Side-chain swaps in a minibinder against a GFA family protein

The target was a GFA family protein from Alphaproteobacteria.

Target sequence: MSKIEGGCLCGSIRYTSDTDPVMVVNCYCENCRKNSGSTHSFNLGMPFGSVTVTGDTIATYVDTTGASGQPFNRHFCSNCGTHFRSEGPAYEGIEMIKGGTLDNPEPFAPVAHIWCEQKLSWVSVPEGAPTFPRNPQ

Starting binder sequence: GLEELFDELVRRVLAVFRKVFRRRRGGRVTDEEMEAFVREVRRRARRVFDEYLAAGFAGYSLRQMASLIFLHLNPWVFQ

All structures here were computed, so every effect on binding is a prediction rather than a measurement.

1. The first variant had leucine in place of Val16, a residue in binder helix 1 that nestled among the target's Val22, Pro47, Gly93 and Ile94. The predicted outcome was a binder likely looser than the starting design, which remained the running best. Leucine lost Pro47, and the binder's Val20 came away from target Glu92. The shorter, branched valine probably fitted this patch more closely.

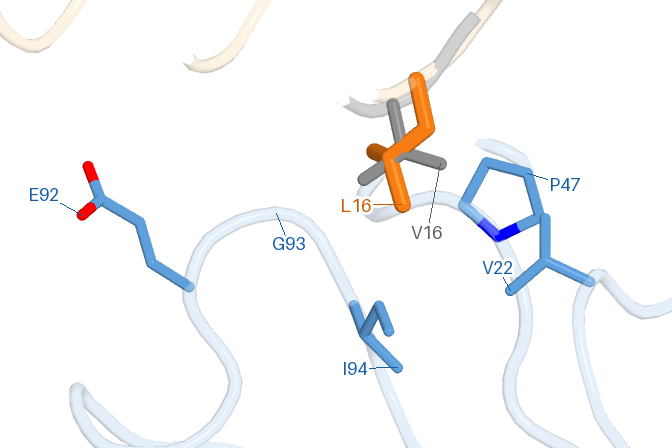
Leucine (orange) in place of binder Val16 (gray), with target Val22, Pro47, Glu92, Gly93 and Ile94 in blue. The close-ups each come from a single predicted structure, whose polar contacts are dashed; the text follows the consensus of the predictions, so the two can differ.

2. Threonine went in place of Ser67, in binder helix 3, where serine lay against target Met23 and hydrogen-bonded to the backbone of Val24. With this swap, predicted binding went up, and the variant became the running best. Threonine kept those contacts, reached target Val111 and formed a main-chain hydrogen bond with Val22, while the binder's Arg12, Tyr60 and Arg63 lost some packing. Its extra methyl group may have filled a small gap, though such a benefit can depend on the surrounding sequence.

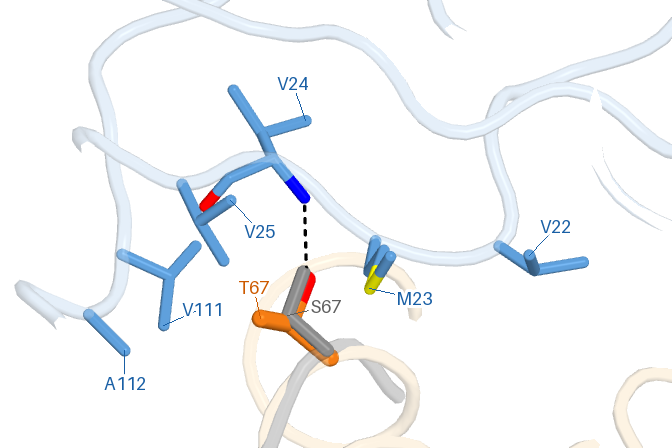
Threonine in place of binder Ser67, with target Val22, Met23, Val24 and Val111.

3. This variant carried phenylalanine in place of Arg63, in binder helix 3. On the target, the arginine formed a salt bridge with Asp20, touched Val24 and Phe108, and hydrogen-bonded to the backbone of Pro107. According to the prediction, the variant bound worse than the running best, and it was set aside. The ring met only target Pro21 and Val24, and this nonpolar contact apparently could not replace arginine's charge and hydrogen bonding.

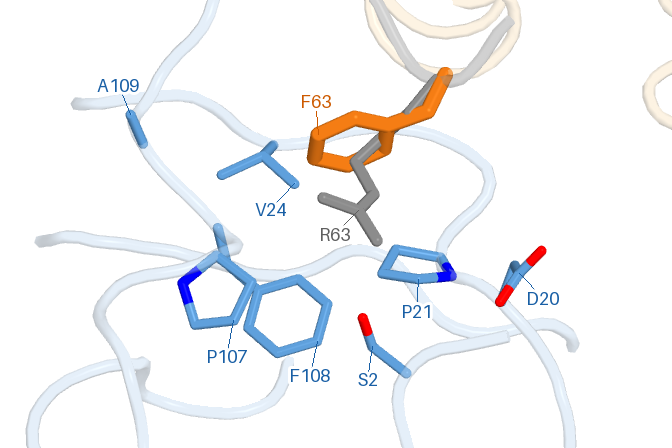
Phenylalanine in place of binder Arg63, with target Asp20, Pro21, Val24, Pro107 and Phe108.

4. Tyrosine was put in place of Arg12, which made a salt bridge from binder helix 1 to target Asp20. The variant showed essentially unchanged predicted binding and was not kept. Tyrosine lay along target Asp20, Pro21 and Val22 and hydrogen-bonded to the backbone of Asp20 and Pro21. These gains may have offset the loss of the salt bridges to Asp20, both here and from the binder's Arg63.

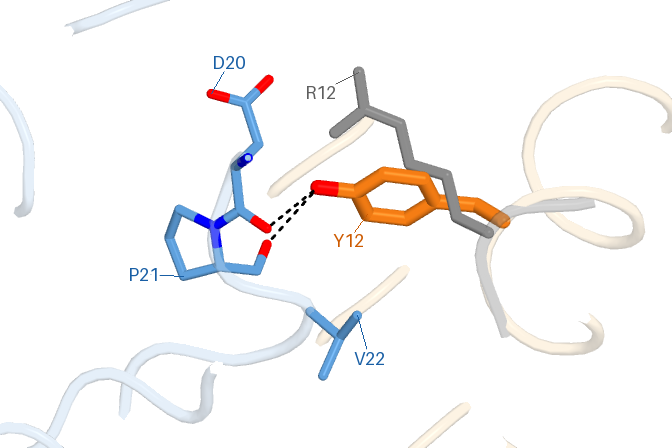
Tyrosine in place of binder Arg12, with target Asp20, Pro21 and Val22.

5. The next swap was phenylalanine in place of Leu68, a residue in binder helix 3 that rested against target Val111 and Pro130. Computed affinity stood far below that of the running best, so leucine stayed. The ring retained Pro130 but lost Val111, while the binder's Arg12 gained packing against target Asp20. A broad, rigid ring probably suited this site poorly despite being hydrophobic.

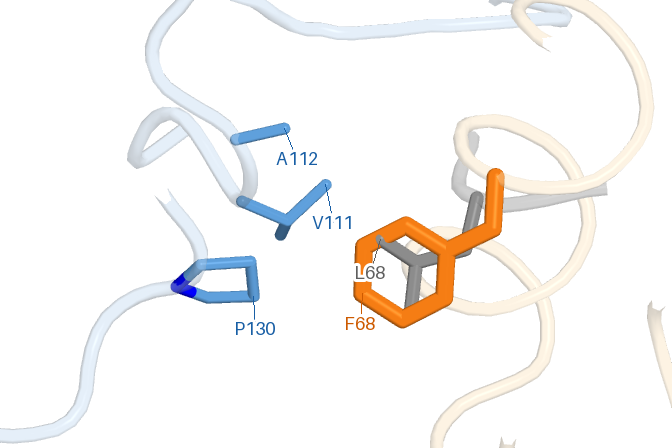
Phenylalanine in place of binder Leu68, with target Val111, Ala112 and Pro130.

6. Leucine went in place of Phe78, which sat at the end of binder helix 3 against target Glu92. The modelled binder was likely tighter than the running best and replaced it, carrying both Thr67 and Leu78. Leucine touched target Ala90 instead, and the binder's Tyr60 regained target Val111. An aliphatic side chain beside alanine was plausibly a better match than an aromatic ring beside a charged glutamate.

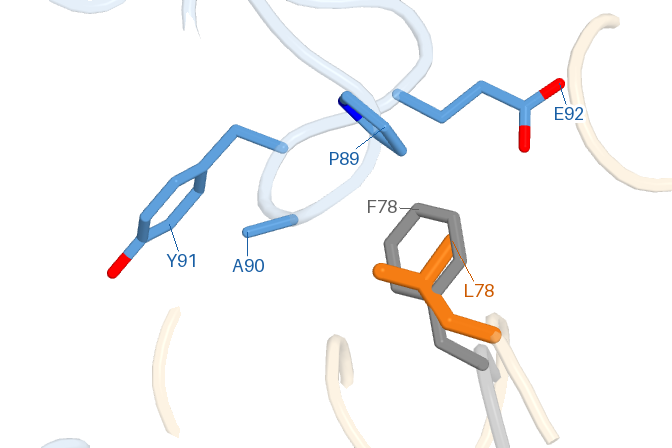
Leucine in place of binder Phe78, with target Pro89, Ala90, Tyr91 and Glu92.

7. Phenylalanine was tried in place of the binder's Thr67, which touched target Met23 and Val111 and hydrogen-bonded to the Val24 backbone. With this swap, predicted binding went down sharply, and threonine was retained. The variant could not be placed reliably on the target, so its contacts were unknown. The ring may have been too large for a position so near the target's main chain.

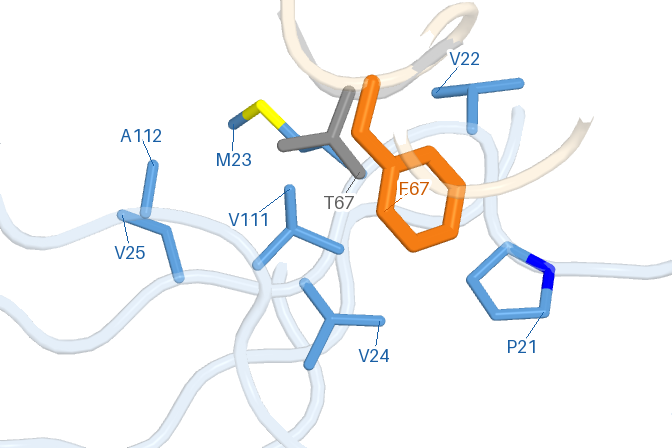
Phenylalanine in place of binder Thr67, with target Val22, Met23, Val24 and Val111.

8. This variant had histidine in place of Tyr52, in binder helix 2, which only grazed target Pro130 and Phe132. According to the prediction, it bound worse than the running best, and it was dropped. Histidine made no consistent contact with the target, and the binder's Phe57 lost its hold on Pro130. Tyrosine may therefore have helped indirectly, by supporting the loop that carried Phe57.

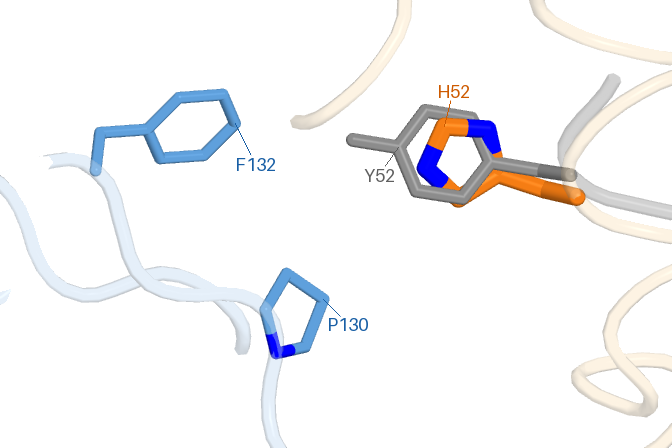
Histidine in place of binder Tyr52, with target Pro130 and Phe132.

9. Glutamine went in place of Asn74, which hydrogen-bonded from binder helix 3 to the backbone of target Ala90. The variant showed about the same computed binding, and asparagine stayed. The longer amide lost that bond and merely brushed target Tyr91, Glu92 and Ile94, while the binder's Leu78 parted from Ala90. The contacts did not explain why these losses cost so little.

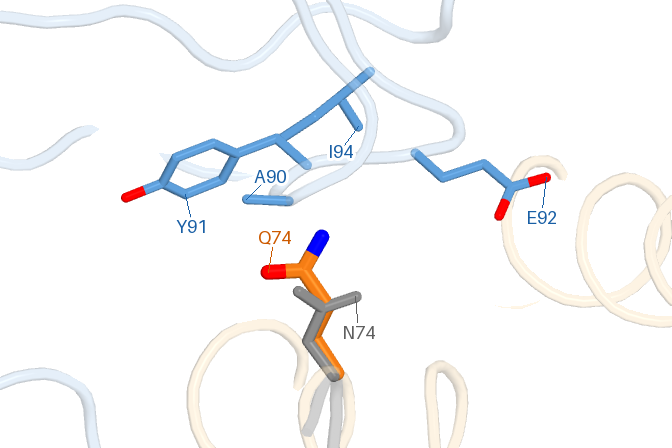
Glutamine in place of binder Asn74, with target Ala90, Tyr91, Glu92 and Ile94.

10. Histidine was put in place of Val20, a residue in binder helix 1 that leaned on target Glu92. Predicted affinity after the swap stood below that of the running best, so valine remained. Histidine still touched Glu92, but the binder's Tyr60 lost target Val111. With the local contact preserved, the cause of the decline was unclear.

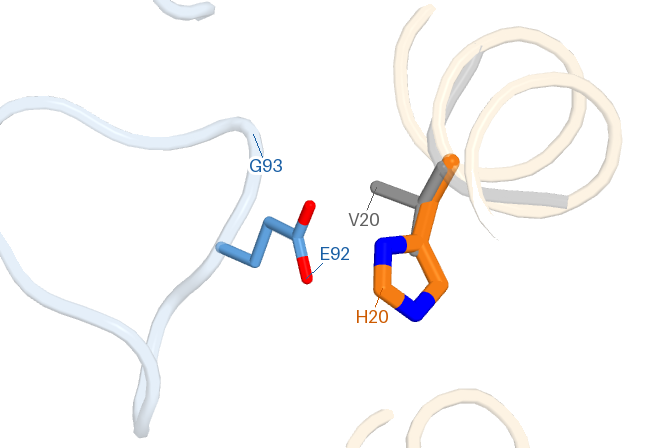
Histidine in place of binder Val20, with target Glu92 and Gly93.

11. Serine in place of Thr67 restored the binder's original residue where threonine had touched target Met23 and Val111 and bonded to the Val24 backbone. The predicted outcome was a binder likely on par with the running best, which kept threonine. Serine lost Val111 but preserved the other contacts. Threonine's earlier advantage was thus not evident with Leu78 present, suggesting that small size and the hydrogen bond mattered more than the methyl group.

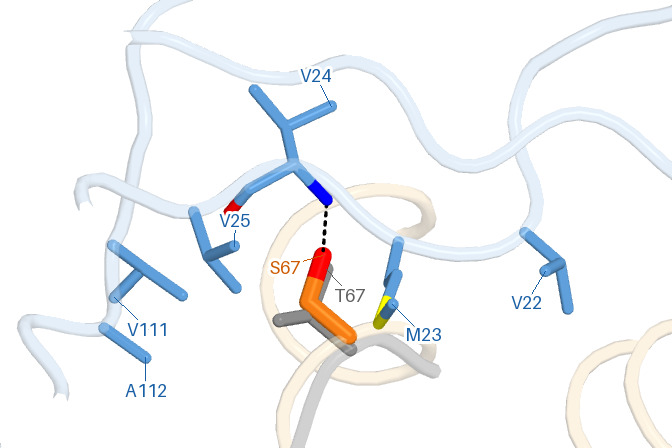
Serine in place of binder Thr67, with target Met23, Val24 and Val111.

12. Glutamate went in place of Arg23, which formed a salt bridge from binder helix 1 to target Glu92. With this swap, expected binding stayed about where it was, and the running best was unchanged. The new carboxylate lay near the like charge of Glu92. The bridge may have been worth little, as is common for ion pairs exposed to water, and the binder's Arg24 still offered Glu92 a partner.

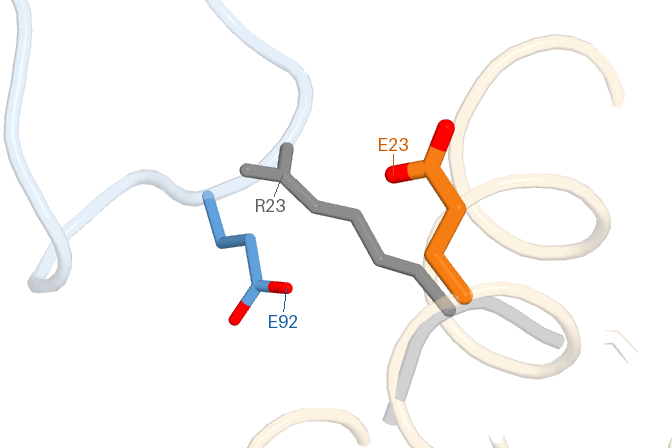
Glutamate in place of binder Arg23, with target Glu92.

13. The next variant had methionine in place of Tyr60, a binder loop residue lying across target Val111 and Pro130. According to the prediction, it bound about as well as the running best, and it was not adopted. Methionine made only glancing contact with Pro130, which suggested that the tyrosine's packing contributed little.

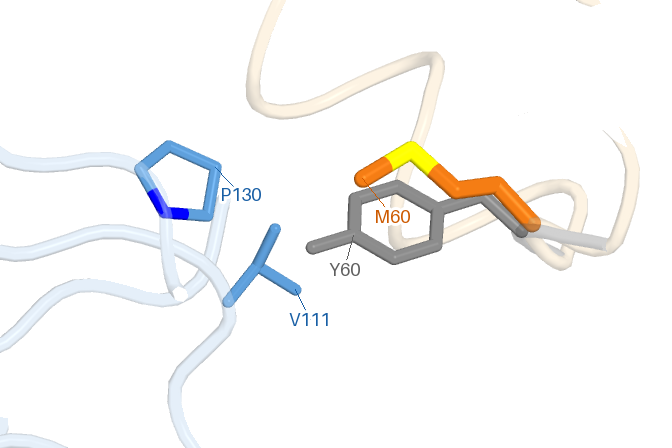
Methionine in place of binder Tyr60, with target Val111 and Pro130.

14. Phenylalanine in place of the binder's Tyr60 removed the hydroxyl from the ring that touched target Val111 and Pro130. The variant showed essentially unchanged modelled binding, so tyrosine stayed. Phenylalanine held Pro130 but not Val111. Together with the methionine result, this implied that neither the hydroxyl nor the Val111 contact was needed here.

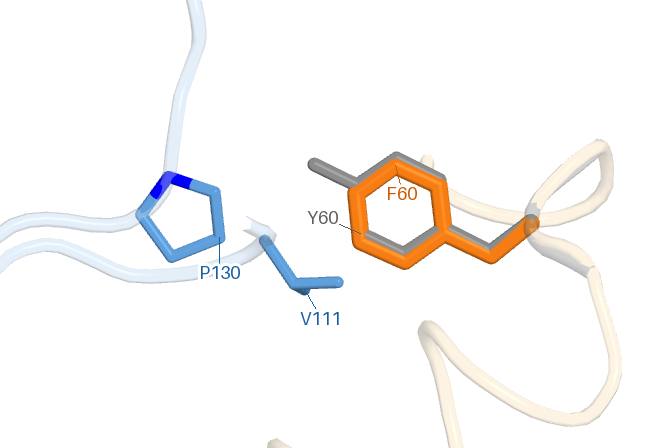
Phenylalanine in place of binder Tyr60, with target Val111 and Pro130.

15. Glutamate was tried in place of the binder's Arg63, which paired with target Asp20 and also engaged Val24, Phe108 and the Pro107 backbone. Computed affinity stood below that of the running best, and arginine was retained. Glutamate lost these contacts and brought a negative charge near Asp20. Elsewhere, binder Val16 gained contact with target Val22, and binder Leu78 lost target Ala90. Repulsion probably contributed, although the phenylalanine variant suggested that losing arginine was costly in itself.

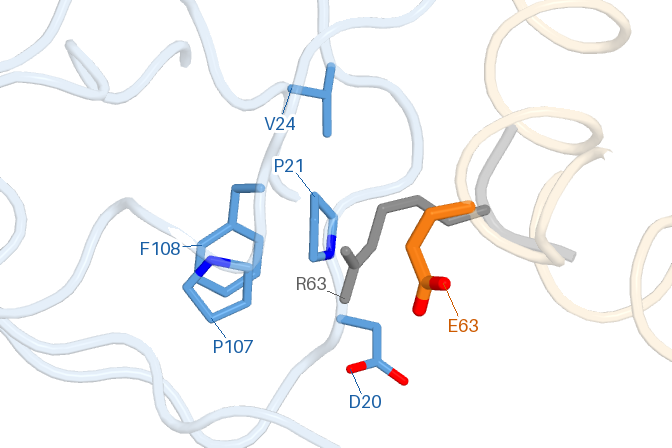
Glutamate in place of binder Arg63, with target Asp20, Val24, Pro107 and Phe108.

16. Tryptophan went in place of the binder's Thr67, which sat against target Met23 and Val111 and bonded to the Val24 backbone. The modelled binder was likely far looser than the running best and was discarded. Tryptophan spread over target Pro21 through Val24 as well as Val111, and its hydrogen bond went to the Pro21 backbone. Binder Leu78 picked up target Glu92, but binder Arg12 lost its bridge to target Asp20 and binder Arg63 lost Val24. The bulky ring probably crowded the site, so that wider contact meant a poorer fit.

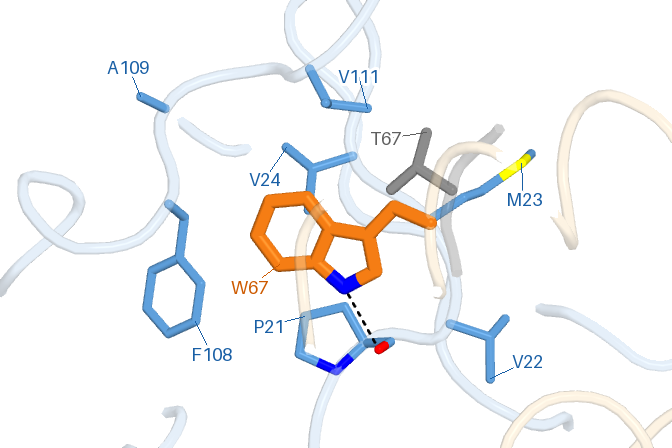
Tryptophan in place of binder Thr67, with target Pro21, Val22, Met23, Val24 and Val111.

17. Threonine was put in place of Ala66, a residue in binder helix 3 that scarcely reached target Val22. With this swap, predicted binding went up, and Thr66 joined Thr67 and Leu78 in the running best. Threonine settled against Val22, probably filling space that alanine had left open. This apparently outweighed the loss of the contact between binder Tyr60 and target Val111 and of the hydrogen bond from binder Asn74 to target Ala90.

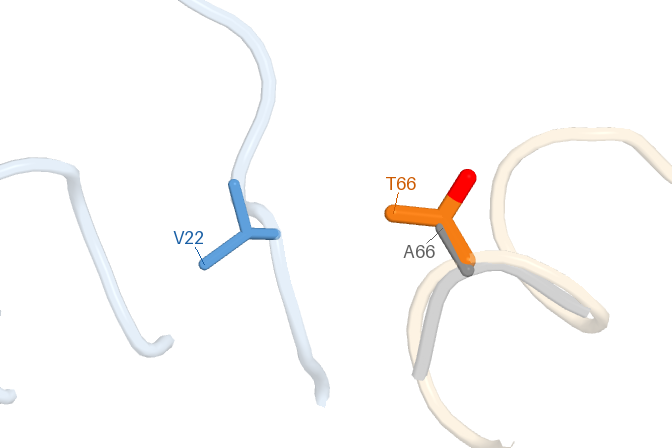
Threonine in place of binder Ala66, with target Val22.

18. This variant carried histidine in place of the binder's Arg63, the partner of target Asp20, Val24, Phe108 and the Pro107 backbone. According to the prediction, it bound far worse than the running best, and arginine stayed. Histidine kept Val24 and Phe108 but lost the salt bridge and the Pro107 bond. Both it and binder Gln64 bonded to the backbone of target Ala109, and the binder's Arg12 and Tyr60 gained packing. Shorter and mostly uncharged, histidine probably could not stand in for arginine, though the contacts did not explain why the penalty was so large.

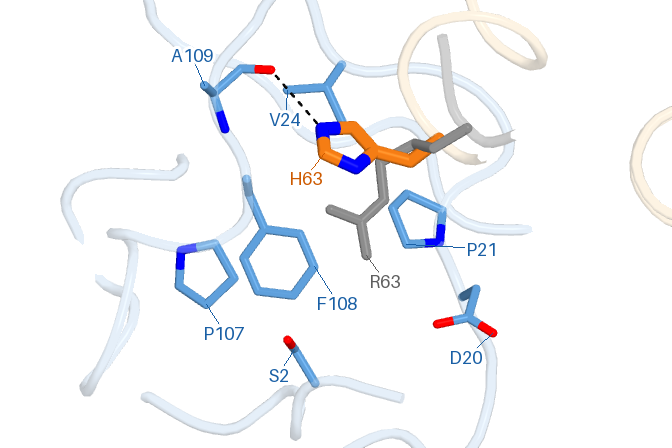
Histidine in place of binder Arg63, with target Asp20, Val24, Pro107, Phe108 and Ala109.

19. Isoleucine went in place of Gln64, which touched target Val111 from binder helix 3. The variant showed reduced predicted binding and was not kept. Isoleucine still met Val111 and binder Arg12 gained packing against target Asp20, but binder Arg63 lost its salt bridge to that aspartate. The branched side chain may have disturbed the placement of the neighboring arginine.

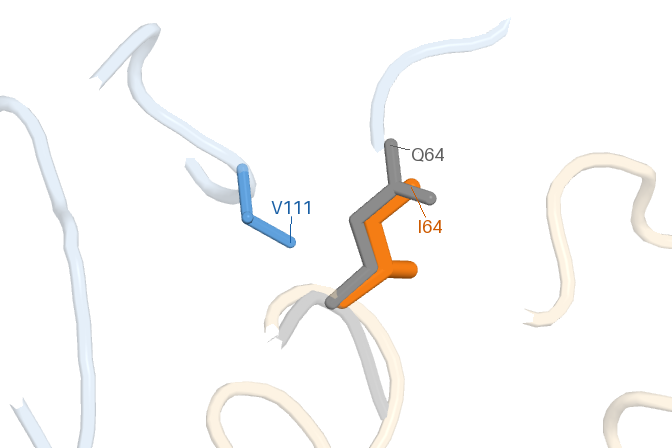
Isoleucine in place of binder Gln64, with target Val111.

The best design overall was variant 17, with threonine in place of Ala66, threonine in place of Ser67 and leucine in place of Phe78. It was predicted to bind far better than the starting design, and its interface was modelled with confidence.

Final binder sequence: GLEELFDELVRRVLAVFRKVFRRRRGGRVTDEEMEAFVREVRRRARRVFDEYLAAGFAGYSLRQMTTLIFLHLNPWVLQ

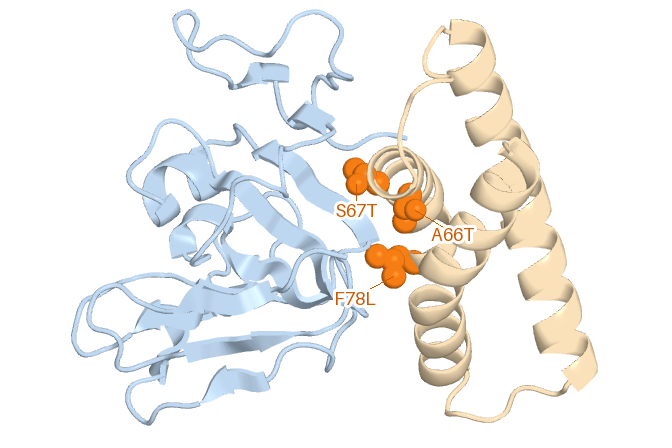
The whole final complex, with the target in pale blue, the binder in pale orange and the side chains that differ from the start as orange spheres.

The predictions favored a binder whose helix 3 carried most of the interface. They preferred arginine at position 63, reaching target Asp20 and the Pro107 backbone; threonine at 66, against target Val22; a small hydroxyl side chain at 67, bonded to target Val24; and leucine at 68 and 78, against target Val111 and Pro130 and against Ala90, respectively. The binder's Val16, Val20, Tyr52 and Gln64 each fared better than the one alternative tried. Its Phe70, Leu71 and His72 also lay against nonpolar target residues but were never varied.

The predictions weighed most heavily against large aromatic rings at binder positions 67 and 68 and against histidine at 63, and they disfavored every tested replacement of Arg63. The swaps at binder positions 12, 23, 60 and 74 made little difference. Overall, they favored keeping that arginine's polar contacts intact and fitting modestly sized side chains to the target's nonpolar surface.